The target is the P2-like prophage tail protein X from Paraburkholderia.

Target sequence: MAKTIRTSDGDVLDELCYAFYGSLAGVVEAVYEANPGLAARTQPFAAGILITLPDLDVQRDEPVQLWT

Starting antibody Fv: VH: QVQLQQSGPRLVRPSQTLSLTCAISGDSITNTDYAWSWIRQSPSRGLEWLGRTYYRSRWRNDYAVSVKSRITVNPDTSRNQFTLQLNSVTPEDTALYYCARELDTDTEIYIEYWGQGTLVTVSS VL: QSALTQPASVSGSPGQSITISCTGTSSDGVHLVLVTWYQQHPDKAPKVLLYYASDRPSGVSSRFSGSKSGNTASLTISGLQAEDQADYHCSSRVGGGLWVFGGGTKLTVL

The predicted pose of the binder on its target:
């Protein structure tokens, strides 16, 4: 199920995507496709931007702590 | 109004399994707006989110990296409850354990309601 | 050690405003997203104050406000009252839906 979140001042899309999905492979592109006009916005984002996070079946990356 | 009622032993021996139950009233464990989680609190490590179970087309789980090898969170739909099992406990697992309902809607994502907690001591 | 850094304690007088900070640590790779603040009175379970860094759930006083800039989030309590004396915890979403917490801040109202 897709979710809509509201940005905080200083949010960056790849950090949001990683926190939500656990992976960046293909995720950022899918989020841009779900959010027309988002790619044109300056990052880091100002507070109050609504971002739709589509329901994606992604493989979660192994956490850095486990690898090191 | 939702209520979370915890039960389970308060003393567990090292190397054994810590098991706790959280009974839900006023809501269904299958409600897709929510996830059902365990969090613990100790003086040395503060609050630690441990894991959740939730229904999204099927039962799913997410577990904190620190406990992933030892933890299981299971739903019981017939009793409208969920359990925590933490294997191979040590004294470092001594903590106040909370069950909680996470709100996980289209627009709201946070830990909404917490049980009152169960102090579990891991000691010989 | 906590994934998020908070001051161990803060204090203020009734009627004043205070701010509690919460910073993600770059060494652990934690960048603050979906910041949530919880209030915890002694011997009670935590209660949510703010989510998405600044949004208030229904029933939370407008005296509680929040912001985030860079990798530091702030909780501000205006018009400080004796009942605000409690522990305050920040949290962040990490790694595909997991949560981590700060070490907590004890607020004393003098």
């Amino acid at each position: 199920m897709a979710k809509t979140i509201r940005t905080s001042d200083g949010d960056v899309l790849d950090e949001l995507c990683y926190a939500f999905y656990g992976s960046l492979a293909g995720v950022v592109e899918a989020v841009y496709e779900a959010n027309p006009g988002l790619a044109a916005r300056t990052q880091p984002f100002a507070a109050g931007i609504l971002i739709t996070l589509p329901d994606l079946d992604v493989q979660r990356d192994e956490p850095v702590q486990l690898w090191t | 109004q939702v209520q979370l009622q915890q039960s389970g032993p308060r003393l567990v021996r090292p190397s054994q399994t810590l098991s706790l139950t959280c009974a839900i009233s006023g809501d269904s464990i299958t409600n897709t707006d929510y996830a059902w989680s365990w969090i613990r609190q100790s003086p040395s490590r503060g609050l630690e989110w441990l894991g959740r179970t939730y229904y999204r087309s099927r039962w799913r789980n997410d577990y904190a990296v620190s406990v992933k090898s030892r933890i299981t969170v299971n739903p019981d739909t017939s009793r409208n409850q969920f359990t925590l099992q933490l294997n191979s406990v040590t004294p470092e697992d001594t903590a106040l354990y909370y069950c909680a309902r996470e709100l996980d809607t289209d627009t709201e994502i946070y830990i909404e309601y917490w049980g009152q907690g169960t102090l579990v001591t891991v000691s010989s | 050690q906590s994934a998020l850094t908070q001051p161990a304690s803060v204090s203020g007088s009734p009627g004043q405003s205070i701010t509690i900070s919460c910073t993600g640590t770059s060494s652990d790779g934690v960048h603050l997203v979906l910041v949530t603040w919880y209030q915890q009175h002694p011997d009670k379970a935590p209660k949510v104050l703010l989510y998405y860094a600044s949004d208030r759930p229904s029933g939370v006083s407008s005296r509680f406000s929040g912001s985030k800039s860079g990798n530091t989030a702030s909780l501000t309590i205006s018009g400080l009252q004796a009942e605000d004396q409690a522990d305050y915890h920040c949290s962040s979403r990490v790694g595909g839906g997991l949560w981590v917490f700060g070490g907590g801040t004890k607020l004393t109202v003098l």

All structures and binding effects described here are computed predictions rather than laboratory measurements.

The first trial combines VL Val33Met, Ala53Gln and Val94Leu (numbering runs sequentially along each chain). VL Val33 rests against the target's helical Glu15, Leu16 and Ala19, while VL Ala53 and Val94 graze target Ser8 and Ala19, respectively. Grafting these changes onto the starting design loosens its predicted grip. The variant cannot be placed reliably on the target. Methionine may crowd the helix, but no single change can be blamed.

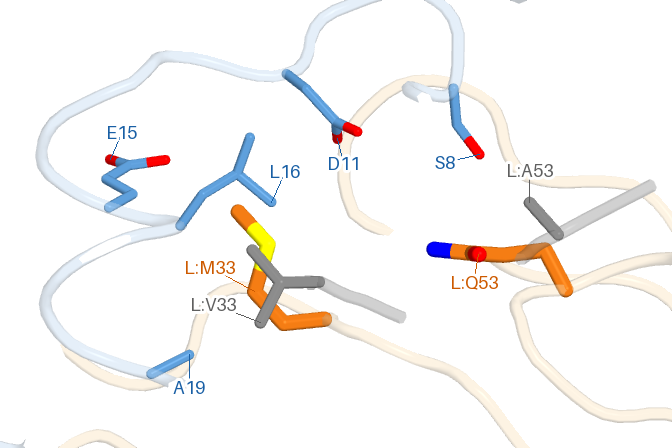
VL Val33Met and Ala53Gln with target Ser8, Asp11, Glu15, Leu16 and Ala19, showing old side chains in gray, new ones in orange and target residues in blue. The close-ups each come from a single predicted structure, whose polar contacts are dashed; a bond that most other predictions lack is treated as absent in the text.

Next come VH Arg56Asp, VL His31Tyr and VL Asp55Glu. VH Arg56 has no steady partner, VL His31 lies against and hydrogen-bonds to target Glu15, and VL Asp55 forms a salt bridge with target Arg6. The result is a tighter predicted binder and becomes the running best. VH Asp56 brushes target Met1, VL Tyr31 meets Glu15 without the hydrogen bond, and VL Glu55 keeps the bridge, while VL Tyr52 leaves target Ile5. These contacts do not explain the gain, which belongs to the three changes together.

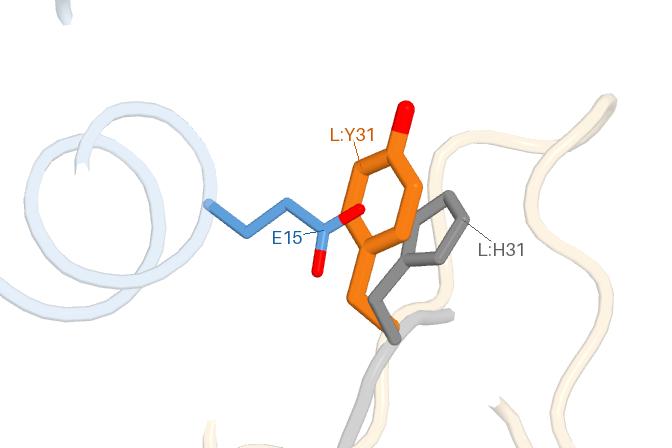
VL His31Tyr with target Glu15.

VL Leu32Asp alters a residue that only grazes target Asp11. With this variant, binding is expected to decrease sharply, and no dependable pose emerges. A carboxylate near Asp11 could be repelled, or the loop may need leucine to hold its shape.

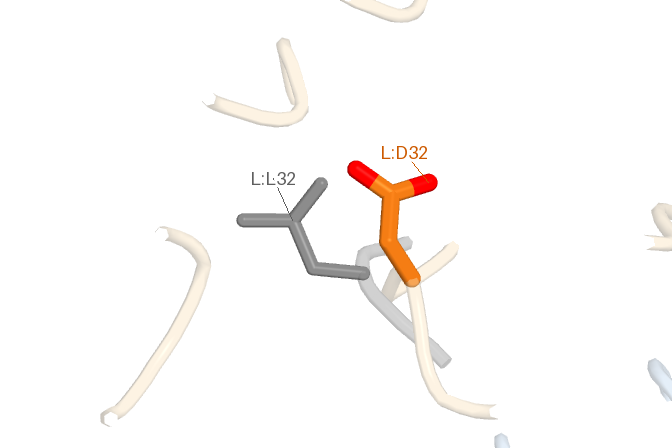
VL Leu32Asp, with no target residue close enough to be drawn.

VH Asp56Ile replaces the aspartate that brushes target Met1. Putting it into the running best greatly weakens the modelled grip and leaves the pose uncertain. A branched, nonpolar side chain may suit this site poorly, although so light a contact hardly explains the size of the loss.

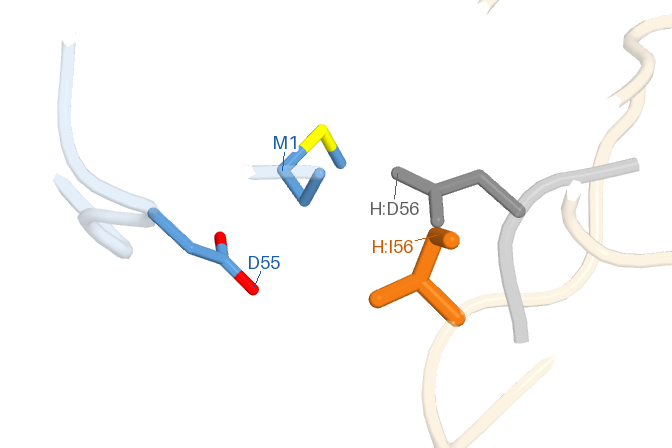
VH Asp56Ile with target Met1 and Asp55.

VL Gly95Met is evaluated at a glycine that skims target Tyr18, Ala19 and Gly22. The resulting binder is predicted to be about as tight as the running best, so glycine stays. Methionine reaches target Pro63, but VL Arg93 loses its contact with target Ala19, and the two effects may cancel.

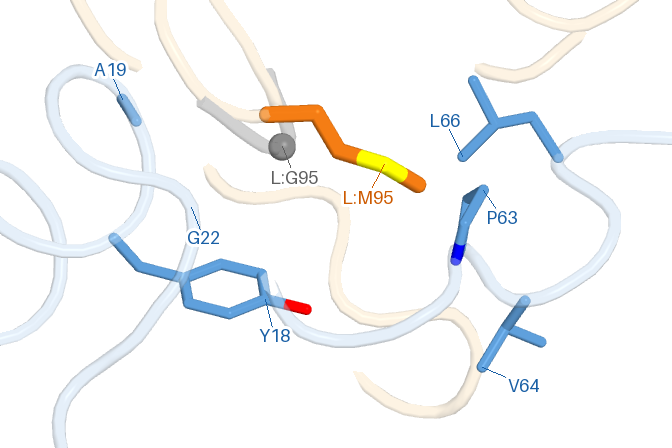
VL Gly95Met with target Tyr18, Ala19, Gly22, Pro63, Val64 and Leu66.

VL Tyr31Phe removes the hydroxyl from the ring lying against target Glu15. Binding is expected to stay roughly level, and tyrosine is retained. Phenylalanine makes the same contact, suggesting that the ring does most of the work in this design.

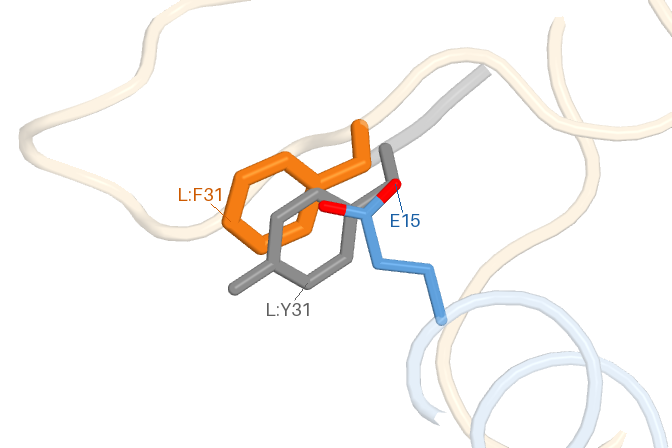
VL Tyr31Phe with target Glu15.

VL Gly95Leu, Gly96Asp and Gly97Phe arrive together. VL Gly95 touches the target only lightly, but the VL Gly96 backbone hydrogen-bonds to target Arg60 and to the backbones of target Tyr18 and Ala19. VL Gly97 also pairs its backbone with that of Ala19. Grafting the trio onto the running best severely loosens its predicted grip. No trustworthy pose remains, plausibly because glycine's small size and flexibility let the two backbones approach closely.

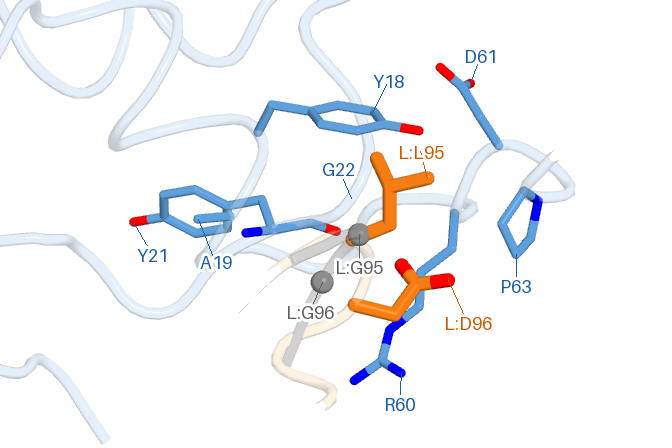
VL Gly95Leu and Gly96Asp, laid onto the earlier design's pose, with target Tyr18, Ala19, Tyr21, Gly22, Arg60, Asp61 and Pro63.

Now VL Gly95Leu is evaluated alone, at the glycine skimming target Tyr18, Ala19 and Gly22. The result is a looser predicted binder whose placement is unresolved. Since methionine is tolerated here, size alone is an unlikely cause; leucine's branched shape may be harder to accommodate.

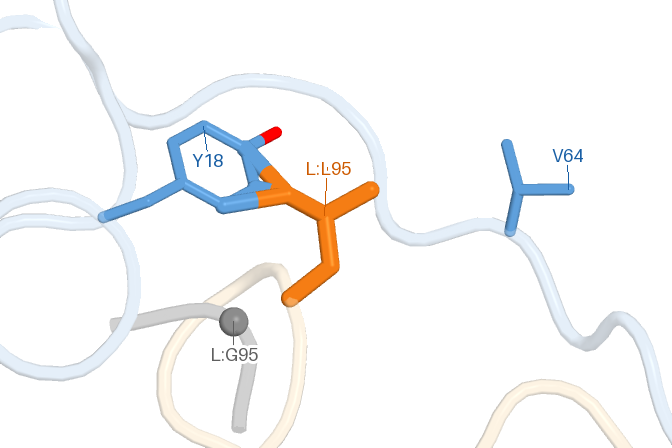
VL Gly95Leu with target Tyr18 and Val64.

VL Arg93Ile replaces a long, charged side chain resting on target Ala19. Binding is expected to increase, and the variant becomes the running best. Isoleucine contacts both Ala19 and target Phe20, so a compact hydrocarbon probably matches this nonpolar face of the helix better.

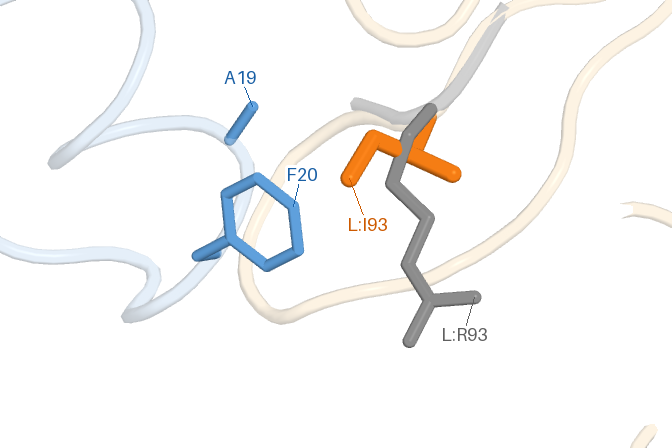
VL Arg93Ile with target Ala19 and Phe20.

VH Asp106Trp changes a residue that now only brushes target Thr4 and Arg6. Adding it leaves the computed grip essentially unchanged, and it is not kept. Tryptophan touches the same residues just as lightly, apparently finding no pocket for its large ring.

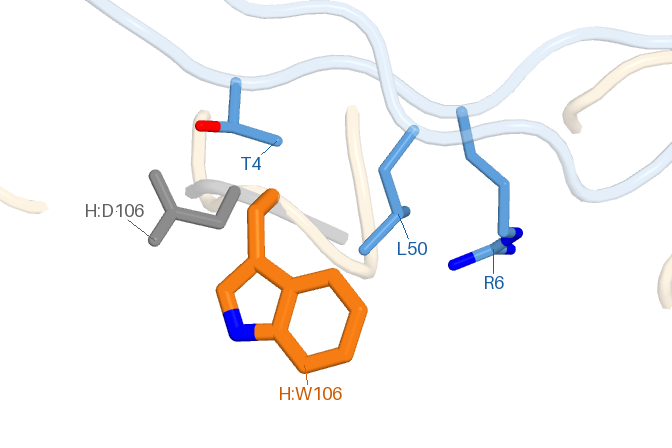
VH Asp106Trp with target Thr4, Arg6 and Leu50.

VL Leu98Val shortens a side chain that just reaches target Arg60. The resulting binder is predicted to be looser than the running best. Valine has no steady target contact. Lost reach may matter, or branching beside the backbone may disturb the neighboring glycines.

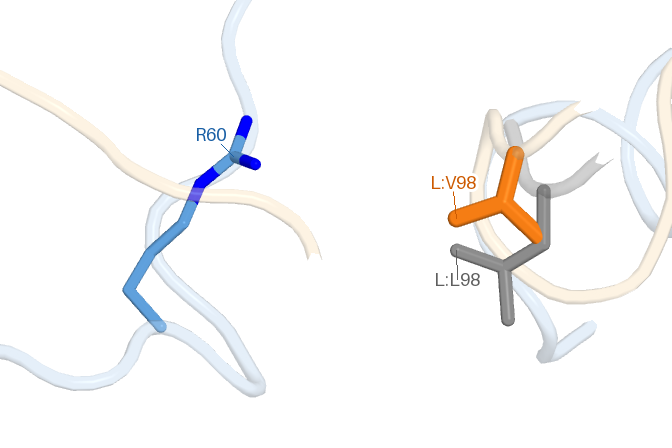
VL Leu98Val with target Arg60.

VL Ile93Asn puts a polar amide where isoleucine meets target Ala19 and Phe20. Binding is expected to fall steeply. Asparagine only grazes Ala19, supporting the inference that this site rewards nonpolar contact. Elsewhere, VH Asp106 and Ile109 gain contacts, but VH Asp56 loses a hydrogen bond to target Met1, VH Thr107 and VL Tyr52 lose contacts with target Arg6, and VH Arg52 approaches the like-charged target Arg60.

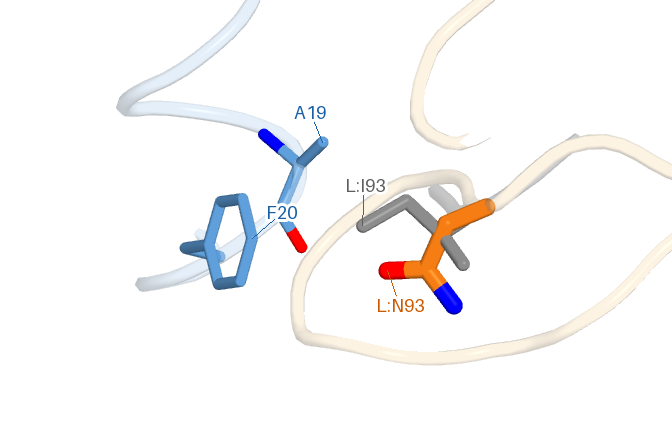
VL Ile93Asn with target Ala19 and Phe20.

The next trial combines VL Tyr31Arg, Tyr52Ser and Glu55Gln. VL Tyr31 lies against target Glu15, VL Tyr52 engages target Arg6 and Ser8, and VL Glu55 pairs with Arg6's charge. Grafting these on leaves the predicted grip about the same, so none is kept. The pose shifts: VL Arg31 forms a salt bridge with Glu15, while VL Ser52 and Gln55 disengage. VH Asp56 and Thr107 lose hydrogen bonds, but VH Asp106, VH Ile109 and VL Lys68 gain contacts with target Thr4, Lys3 and Ser8, respectively. The gains may offset the losses.

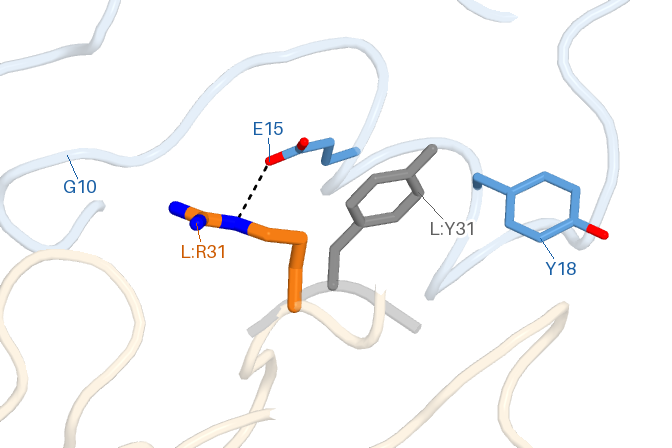
VL Tyr31Arg with target Gly10, Glu15 and Tyr18.

VL Asp28Gly removes a side chain that sits against target Leu66. The result is a tighter predicted binder and the new running best. Glycine scarcely reaches Leu66, while VL Tyr31 gains a hydrogen bond to the backbone of target Gly10. Removing a charge from beside a nonpolar residue may help, as may letting the loop resettle.

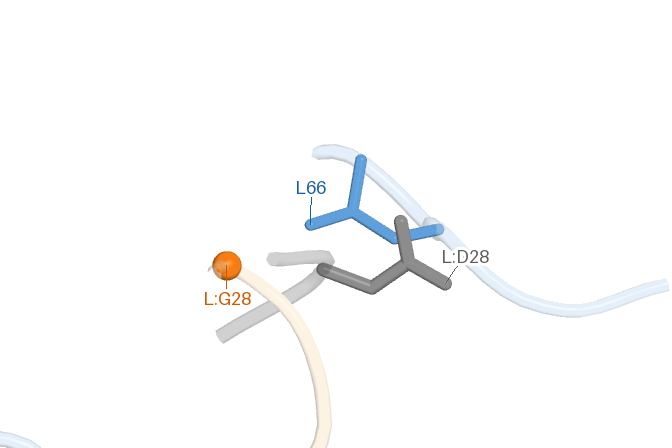
VL Asp28Gly with target Leu66.

VL Tyr51Val alters a framework residue in glancing contact with target Arg6. Binding is expected to stay about level, and tyrosine remains. Valine makes no steady contact, but VH Asp106 settles against target Thr4, and VH Thr107 and Glu108 engage Arg6, the latter through a salt bridge. Meanwhile VL Tyr31 loses its bond to target Gly10 and VL Val33 leaves target Phe20, suggesting an even trade.

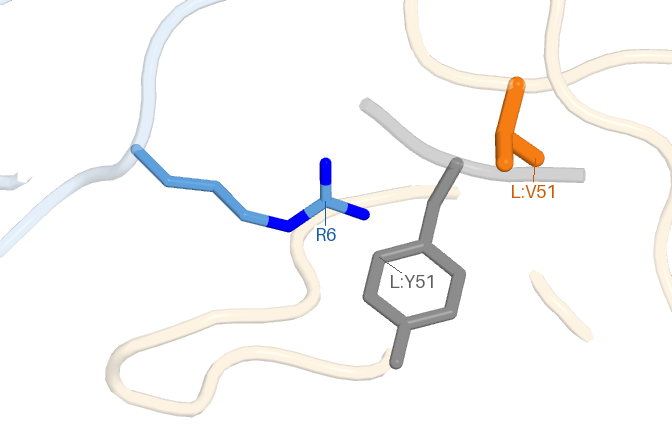
VL Tyr51Val with target Arg6.

VL Leu32Lys puts a positive charge where leucine grazes target Asp11. Adding it to the running best greatly loosens the predicted grip. Lysine forms a salt bridge with target Glu15, and VL Val30, VH Asp106 and VH Ile109 gain contacts. However, VL Ala3 and Val30 lose target Trp67, and VL Gln1 loses its backbone bond to target Thr68. Since both charges fare badly here, leucine probably helps shape the loop that holds the target's C-terminal end.

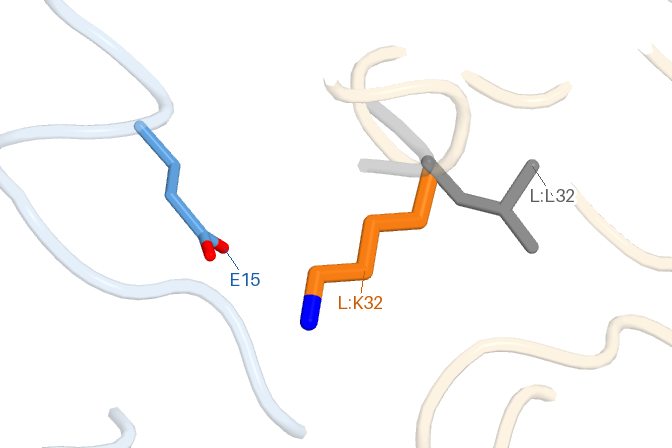
VL Leu32Lys with target Glu15.

The overall best carries VH Arg56Asp with VL Asp28Gly, His31Tyr, Asp55Glu and Arg93Ile. It is predicted to bind far better than the starting design, with a confidently modelled interface.

Final design: VH: QVQLQQSGPRLVRPSQTLSLTCAISGDSITNTDYAWSWIRQSPSRGLEWLGRTYYDSRWRNDYAVSVKSRITVNPDTSRNQFTLQLNSVTPEDTALYYCARELDTDTEIYIEYWGQGTLVTVSS VL: QSALTQPASVSGSPGQSITISCTGTSSGGVYLVLVTWYQQHPDKAPKVLLYYASERPSGVSSRFSGSKSGNTASLTISGLQAEDQADYHCSSIVGGGLWVFGGGTKLTVL

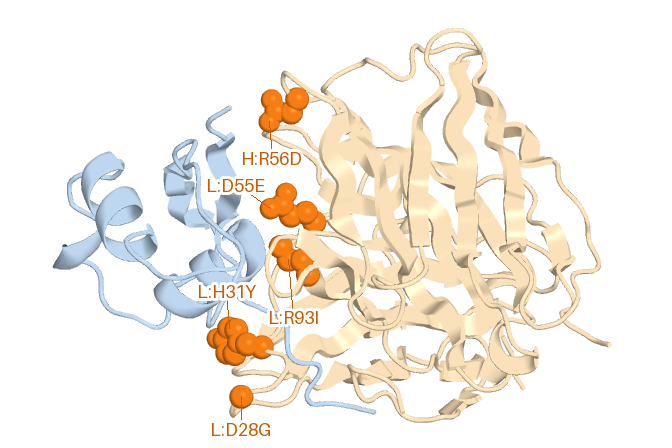
The whole final complex, with the target pale blue, the binder pale orange and side chains that differ from the start as orange spheres.

The predictions favor nonpolar side chains at VL 33, 34 and 93 to cover the target helix at Leu16, Ala19 and Phe20, with the clearest evidence for VL Ile93. VL Gly96 and Gly97 bond to that helix's backbone, an aromatic ring at VL 31 meets target Glu15, and VL Ala3, Val30 and Val100 gather around target Trp67. Complementary charges complete the interface: VH Asp62, VH Asp104, VL Glu55 and VL Lys68 pair with target Arg60, Lys3, Arg6 and Asp11, respectively, though none of these bridges is tested alone.

The predictions also favor glycine at VL 28, leucine at VL 32 and 98, and aspartate over isoleucine at VH 56, so a light contact does not make a position free to change. They argue against charge at VL 32, asparagine at VL 93, leucine at VL 95, and replacing the glycines at VL 95 to 97 all at once.